# Fitting a nanobody to hydroxypyruvate isomerase

A histidine at the end of a helix stood out in this site on hydroxypyruvate isomerase from Neisseriales. The starting nanobody surrounded it with aromatic and aliphatic side chains and hydrogen-bonded to both its ring and its backbone. Nearby lay a helical patch of mostly small residues, and loops bearing an aspartate and an arginine.

Every structure and binding outcome here was predicted by computation, and none came from an experiment.

Target sequence: MPRLAANLSLLFADRPLPERFAAARRAGFDEVEIQFPYSHSIPELATACQAAGVRVVLINLPAGDLMQGGDGLACVPAQTDAFVDALQQGLAYATALDVQCVNVLAGRLPAGVSRQQALTTLTGRLQLACRTFAPHGITVTCEAINPLDMPRFLVNDCDDMEALRQVVGCDNFGLQFDIYHMARQQHDVTALLEKHAAHIVHIQFADYPGRGVPGTGSLDFKRIFMKIREIGYRGSVAAELLDPDGTFTTSRCNF

Starting nanobody: EVQLVESGGGVVQPGGSLRLSCAASGFTVGSSIMYWYRQAAGIERELIARISTNGWIRYVDSVKGRFTISRDNSENTMYLQMNSLRAEDTGLYYCAKVEYSPSLGVTIIWGQGTLVTVSS

Numbering runs sequentially along each chain, without an antibody scheme. Each design was made from the incumbent, the best nanobody so far, and compared with it.

## Design 1

The pair p.Trp56Tyr and p.Thr107Ser ranked worse than the start. In CDR2, Trp56 had spread its broad ring over the target's Cys49, Val54 and Arg55, while Thr107 had made no lasting contact. A smaller ring may have covered less surface, but the variant could not be placed reliably enough to tell.

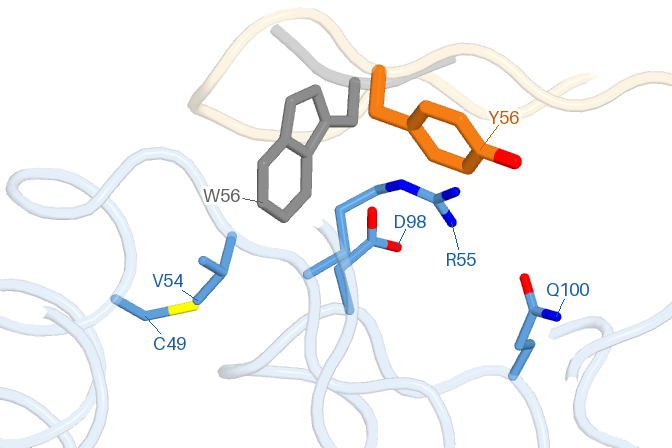
The p.Trp56Tyr edit, old side chain gray and new orange, with target residues including Cys49, Val54 and Arg55 in blue. Each close-up shows one of several predicted models, with close polar atoms joined by dashes; a bond that most other predictions lack is treated as absent in the text.

## Design 2

Together, p.Asn54Arg, p.Trp56Tyr and p.Gly105Arg were predicted to improve binding, and became the incumbent. Where Asn54 had rested against target Gln50, Arg54 hydrogen-bonded to the backbone of target Val54. Tyr56 kept only the contact with target Arg55, and Arg105 in CDR3 newly reached target Gln88. The long arginines plausibly made up for the smaller ring.

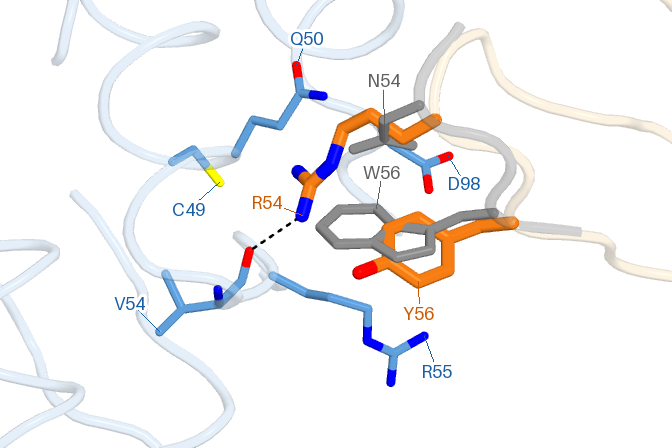
The p.Trp56Tyr and p.Asn54Arg edits beside target Gln50, Val54 and Arg55.

## Design 3

Combining p.Tyr35Phe with p.Tyr56Glu was computed to be highly unfavorable. No dependable pose emerged. Tyr35 in CDR1 had both pressed against and hydrogen-bonded to target His136, and phenylalanine lacks the hydroxyl for that bond. Glutamate offered a charge complementary to target Arg55, but removed the ring that had lain against it.

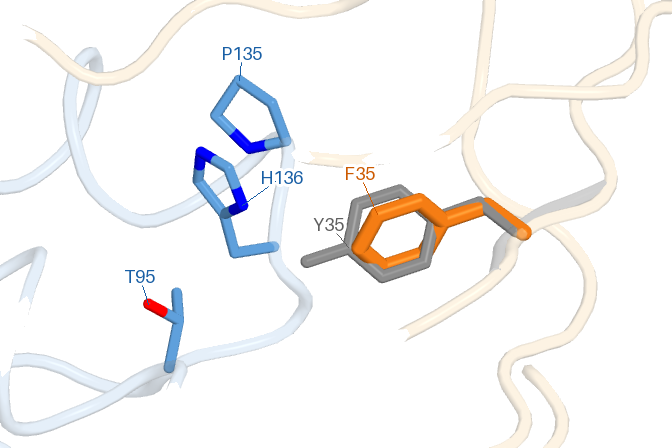
The p.Tyr35Phe edit, overlaid on the incumbent's pose, near target Thr95, Pro135 and His136.

## Design 4

With p.Thr53Val and p.Ile57Glu, the nanobody ranked better, and both edits were carried forward. Neither CDR2 position touched the target consistently before or after, so the contacts did not explain the gain.

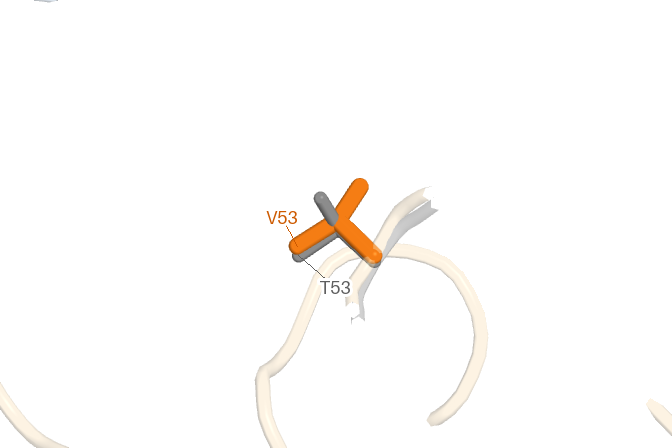
The p.Thr53Val edit, with no target residue near enough to draw.

## Design 5

The edits p.Ile33Asn, p.Tyr35Ser and p.Tyr56Gln were predicted to be severely damaging. The replaced side chains had packed against target Thr95, His136 and Arg55, respectively. Smaller or more polar residues probably stripped away much of that packing, though the new complex was too uncertain to inspect.

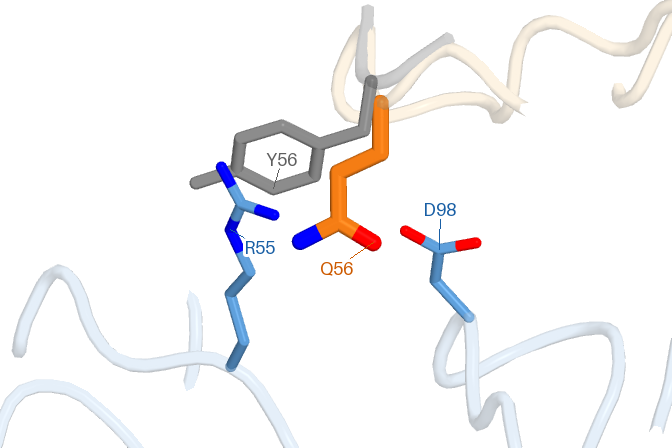
The p.Tyr56Gln edit, overlaid on the incumbent's pose, beside target Arg55 and Asp98.

## Design 6

A design carrying p.Arg50Asn, p.Arg54Tyr and p.Tyr56Asp ranked far worse. It had no reliable placement. Arg50 had formed a salt bridge with target Asp98 and a hydrogen bond to the His136 backbone, a span that short, neutral asparagine could hardly reproduce. The other edits also put Arg54's backbone bond and Tyr56's packing at risk.

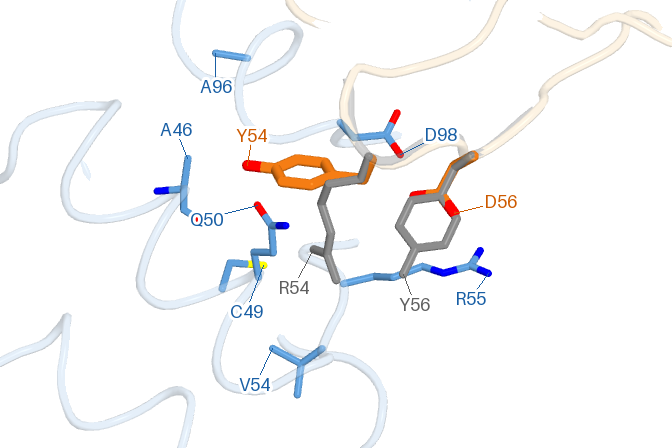
The p.Arg54Tyr and p.Tyr56Asp edits, overlaid on the incumbent's pose, near target Gln50, Val54 and Arg55.

## Design 7

The set p.Ser31Lys, p.Ser32Ala, p.Ile33Leu and p.Glu99Asn was computed to be favorable and became the incumbent. Leu33 lay against target Thr95 as isoleucine had, preserving a nonpolar partner for that residue. The other positions made no persistent contact in either form, leaving the source of the improvement unclear.

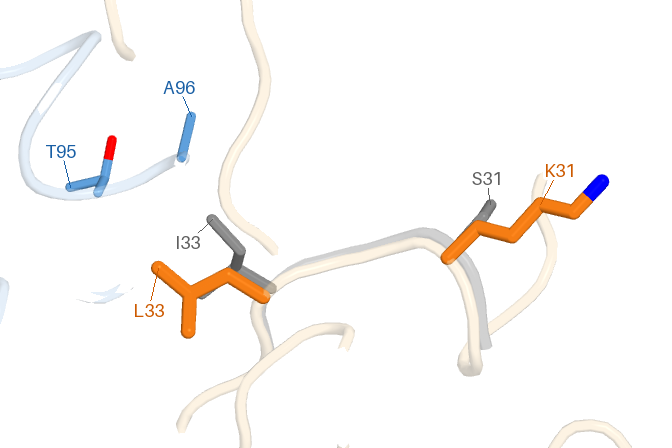
The p.Ile33Leu and p.Ser31Lys edits with target Thr95 and Ala96.

## Design 8

Introducing p.Val29Ile, p.Tyr56Arg and p.Arg105Thr was predicted to impair binding greatly. Arg56 still touched target Arg55, but brought positive charge against positive charge, and the binder's Arg54 lost its bond to the target's Val54 backbone. Thr105 gave up a faint contact with target Gln88, while position 29 stayed off the interface. Repulsion was a likely contributor, though it was not tested alone.

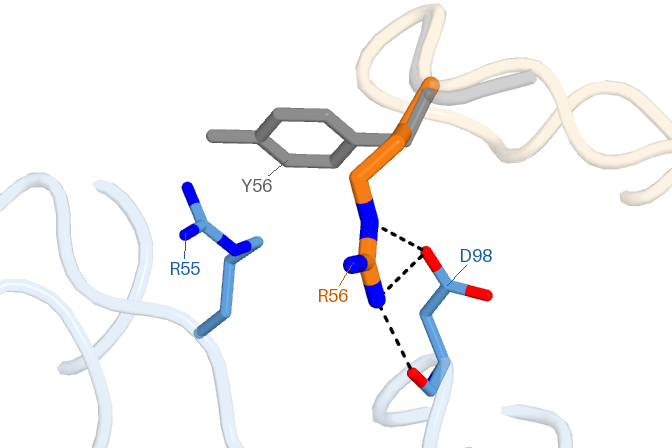
The p.Tyr56Arg edit beside target Arg55 and Asp98.

## Design 9

The combination of p.Ser52Ile, p.Tyr56Gln and p.Val106Ile ranked much worse. Its pose was uncertain. Ser52 had sat against target Asp98, where a bulky hydrocarbon could crowd the carboxylate. Val106 had fitted against target Leu91 and Ala92, perhaps with little room to spare, and glutamine again removed the ring beside target Arg55.

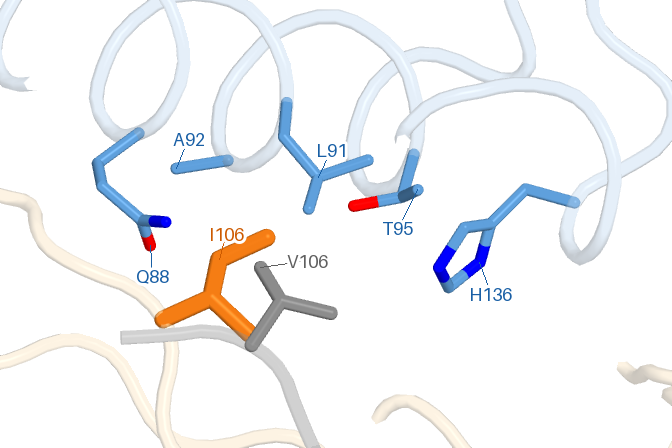
The p.Val106Ile edit near target Leu91, Ala92 and Thr95.

## Design 10

Pairing p.Arg54Tyr with p.Ile108Leu was computed to be unfavorable. Tyr54 retained the incumbent's contact with target Gln50 but lacked the hydrogen bond to the Val54 backbone. Leu108 leaned on target His136, as isoleucine had. The missing bond was the most visible explanation, although leucine's different shape may also have mattered.

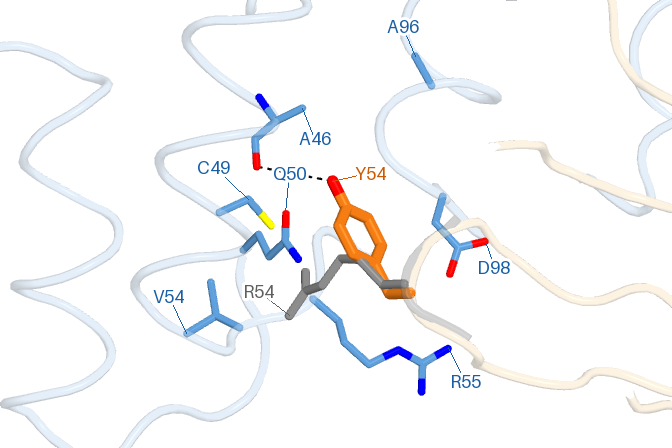
The p.Arg54Tyr edit near target Cys49, Gln50 and Val54.

## Design 11

Taken together, p.Arg54Val, p.Tyr100Ile, p.Leu104Val and p.Arg105Asn were predicted to be very damaging. No trustworthy complex resulted. Tyr100 in CDR3 had covered target Ala92 and Ala96 while hydrogen-bonding to Thr95 and the Ala96 backbone. Isoleucine's side chain cannot make such bonds, nor can valine's at position 54. Leu104 and Arg105 had only grazed the target.

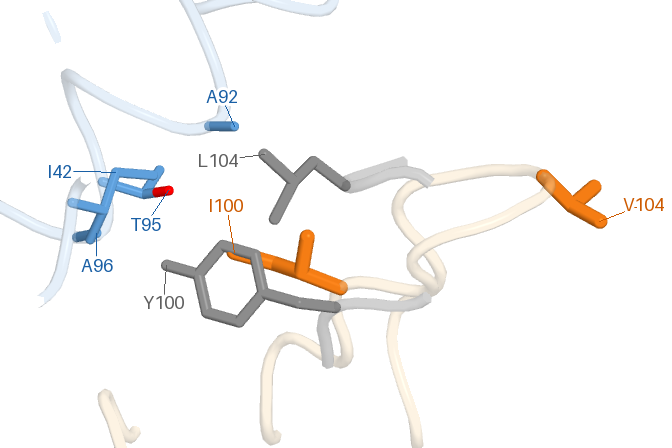
The p.Tyr100Ile and p.Leu104Val edits, overlaid on the incumbent's pose, with target Ile42, Ala92, Thr95 and Ala96.

## Design 12

After p.Val53Thr, p.Arg54Ser, p.Val98Ala and p.Arg105Gly, the nanobody ranked far worse. It could not be positioned with confidence. Serine was probably too short to reach the target backbone as Arg54 had. Val98 and Arg105 had merely brushed target His136 and Gln88, and Val53 had no stable contact, but changes in loop shape could have contributed.

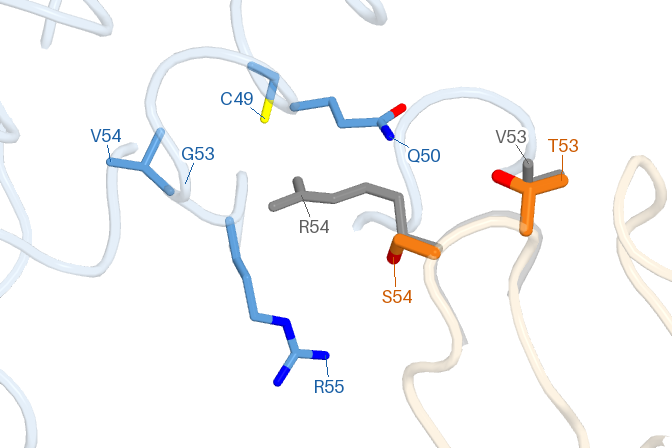
The p.Arg54Ser and p.Val53Thr edits, overlaid on the incumbent's pose, near target Gln50 and Val54.

## Design 13

The CDR3 edits p.Tyr100Met and p.Val106Trp were predicted to impair binding sharply. Methionine lacked the ring and hydroxyl that Tyr100 had presented to the helix around target Thr95. Tryptophan may have been too large for valine's place against target Leu91 and Ala92. Without a credible pose, both explanations remained tentative.

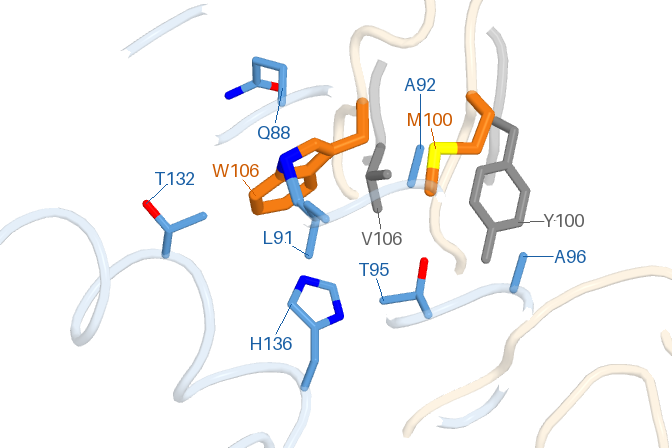
The p.Val106Trp and p.Tyr100Met edits with target Leu91, Ala92, Thr95 and Ala96.

## Design 14

Making p.Ser52Arg alongside p.Arg54Asp was computed to be strongly unfavorable. The binding geometry was unresolved. Arginine might seem a natural partner for target Asp98, but the binder's Arg50 and Arg58 already engaged it, and serine's space may have been too tight. Aspartate at 54 could not donate a hydrogen bond from its side chain as arginine could.

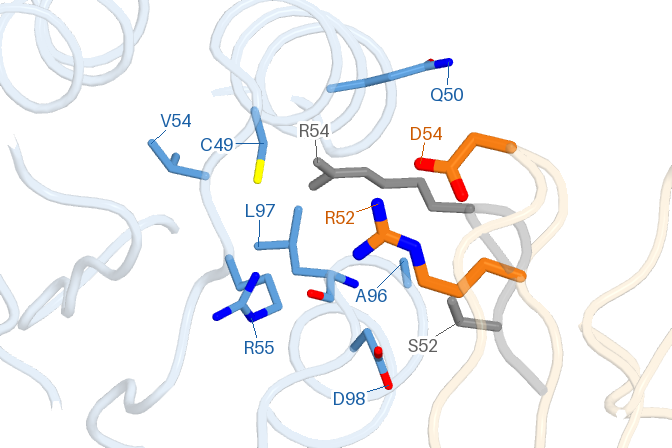
The p.Arg54Asp and p.Ser52Arg edits near target Gln50, Val54 and Asp98.

## Design 15

The design with p.Leu33Val, p.Arg54Gln, p.Tyr56Leu and p.Arg58Lys ranked worse. Val33 scarcely reached target Thr95, and Gln54 kept target Gln50 but lost the backbone bond. Leu56 still met target Arg55. Lys58 preserved the salt bridge and backbone bond to target Asp98 and avoided the like charge of Arg55, but no longer touched Gln100. Several modest losses seemed to add up.

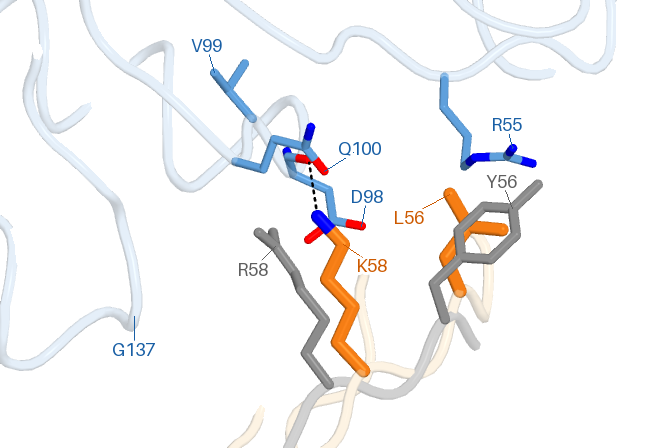
The p.Arg58Lys and p.Tyr56Leu edits with target Arg55, Asp98 and Gln100.

## Design 16

For p.Arg58His, p.Tyr100Asn and p.Leu104Val, the predicted effect was heavily damaging. No convincing pose was found. Histidine, shorter and mostly neutral, was unlikely to maintain Arg58's salt bridge with target Asp98. Asparagine probably lacked Tyr100's reach across the target helix, while Leu104 had made only glancing contacts.

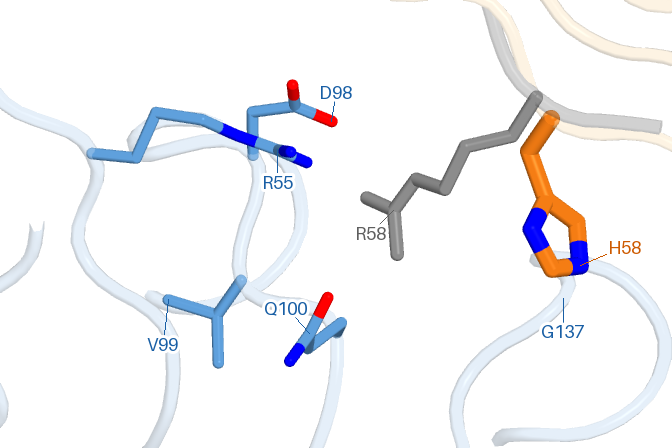
The p.Arg58His edit beside target Arg55, Asp98 and Gln100.

## Design 17

With p.Ser52Tyr and p.Arg54Tyr, the design ranked far worse. Its placement was unreliable. Tyr54 had already lacked the bond to the target's Val54 backbone in design 10, where the setback was milder. That suggested an added cost from putting a large ring beside target Asp98.

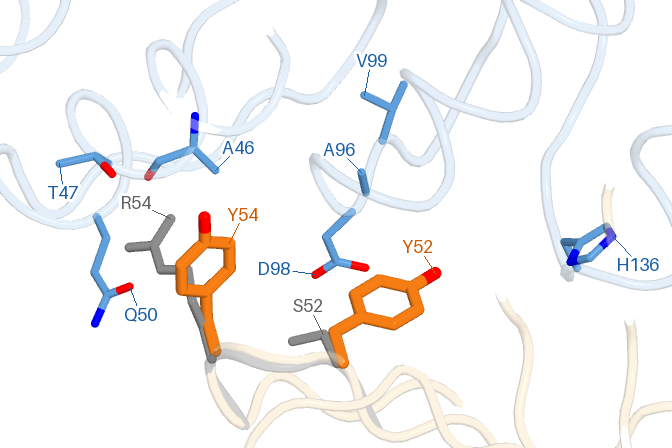
The p.Arg54Tyr and p.Ser52Tyr edits, overlaid on the incumbent's pose, near target Gln50 and Asp98.

## The resulting nanobody

Design 7 was the overall best, ranking far better than the start, with moderate confidence in its predicted interface. It carried p.Ser31Lys, p.Ser32Ala, p.Ile33Leu, p.Thr53Val, p.Asn54Arg, p.Trp56Tyr, p.Ile57Glu, p.Glu99Asn and p.Gly105Arg.

Final sequence: EVQLVESGGGVVQPGGSLRLSCAASGFTVGKALMYWYRQAAGIERELIARISVRGYERYVDSVKGRFTISRDNSENTMYLQMNSLRAEDTGLYYCAKVNYSPSLRVTIIWGQGTLVTVSS

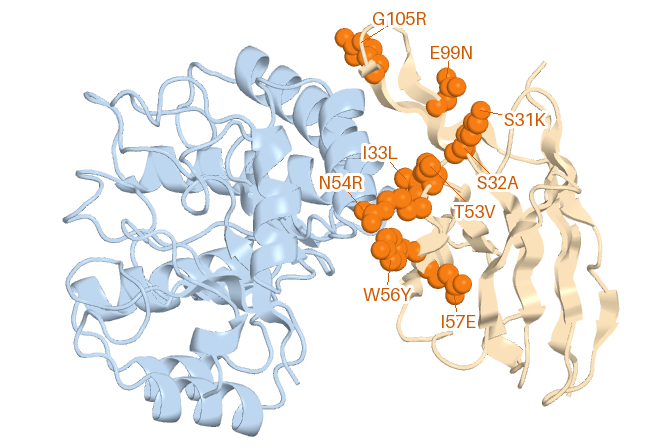
The final complex, target pale blue and binder pale orange, with side chains that differ from the start as orange spheres.

## What this target wants

Because edits always came in groups, the preferences at single positions are inferences. Around target His136, the predictions favored keeping the binder's Tyr35 for packing and hydrogen bonding, nonpolar Leu47 and Ile108 alongside, and Tyr37 bonded to the neighboring Pro135 backbone. At target Asp98, they favored long, positive side chains at binder positions 50 and 58, with a small serine at 52.

The helix around target Thr95 was best served by the ring and hydroxyl of Tyr100, with aliphatic Leu33 and compact Val106 nearby. At the target's Val54 and Arg55, the predictions favored a far-reaching hydrogen-bond donor, arginine, at binder position 54 and an uncharged aromatic ring at 56.

The changes to avoid were those found only in designs predicted to bind less well: bulk at 52 or 106, charge at 56, replacing Arg54, losing either Tyr35 or Tyr100, and removing a positive partner of target Asp98.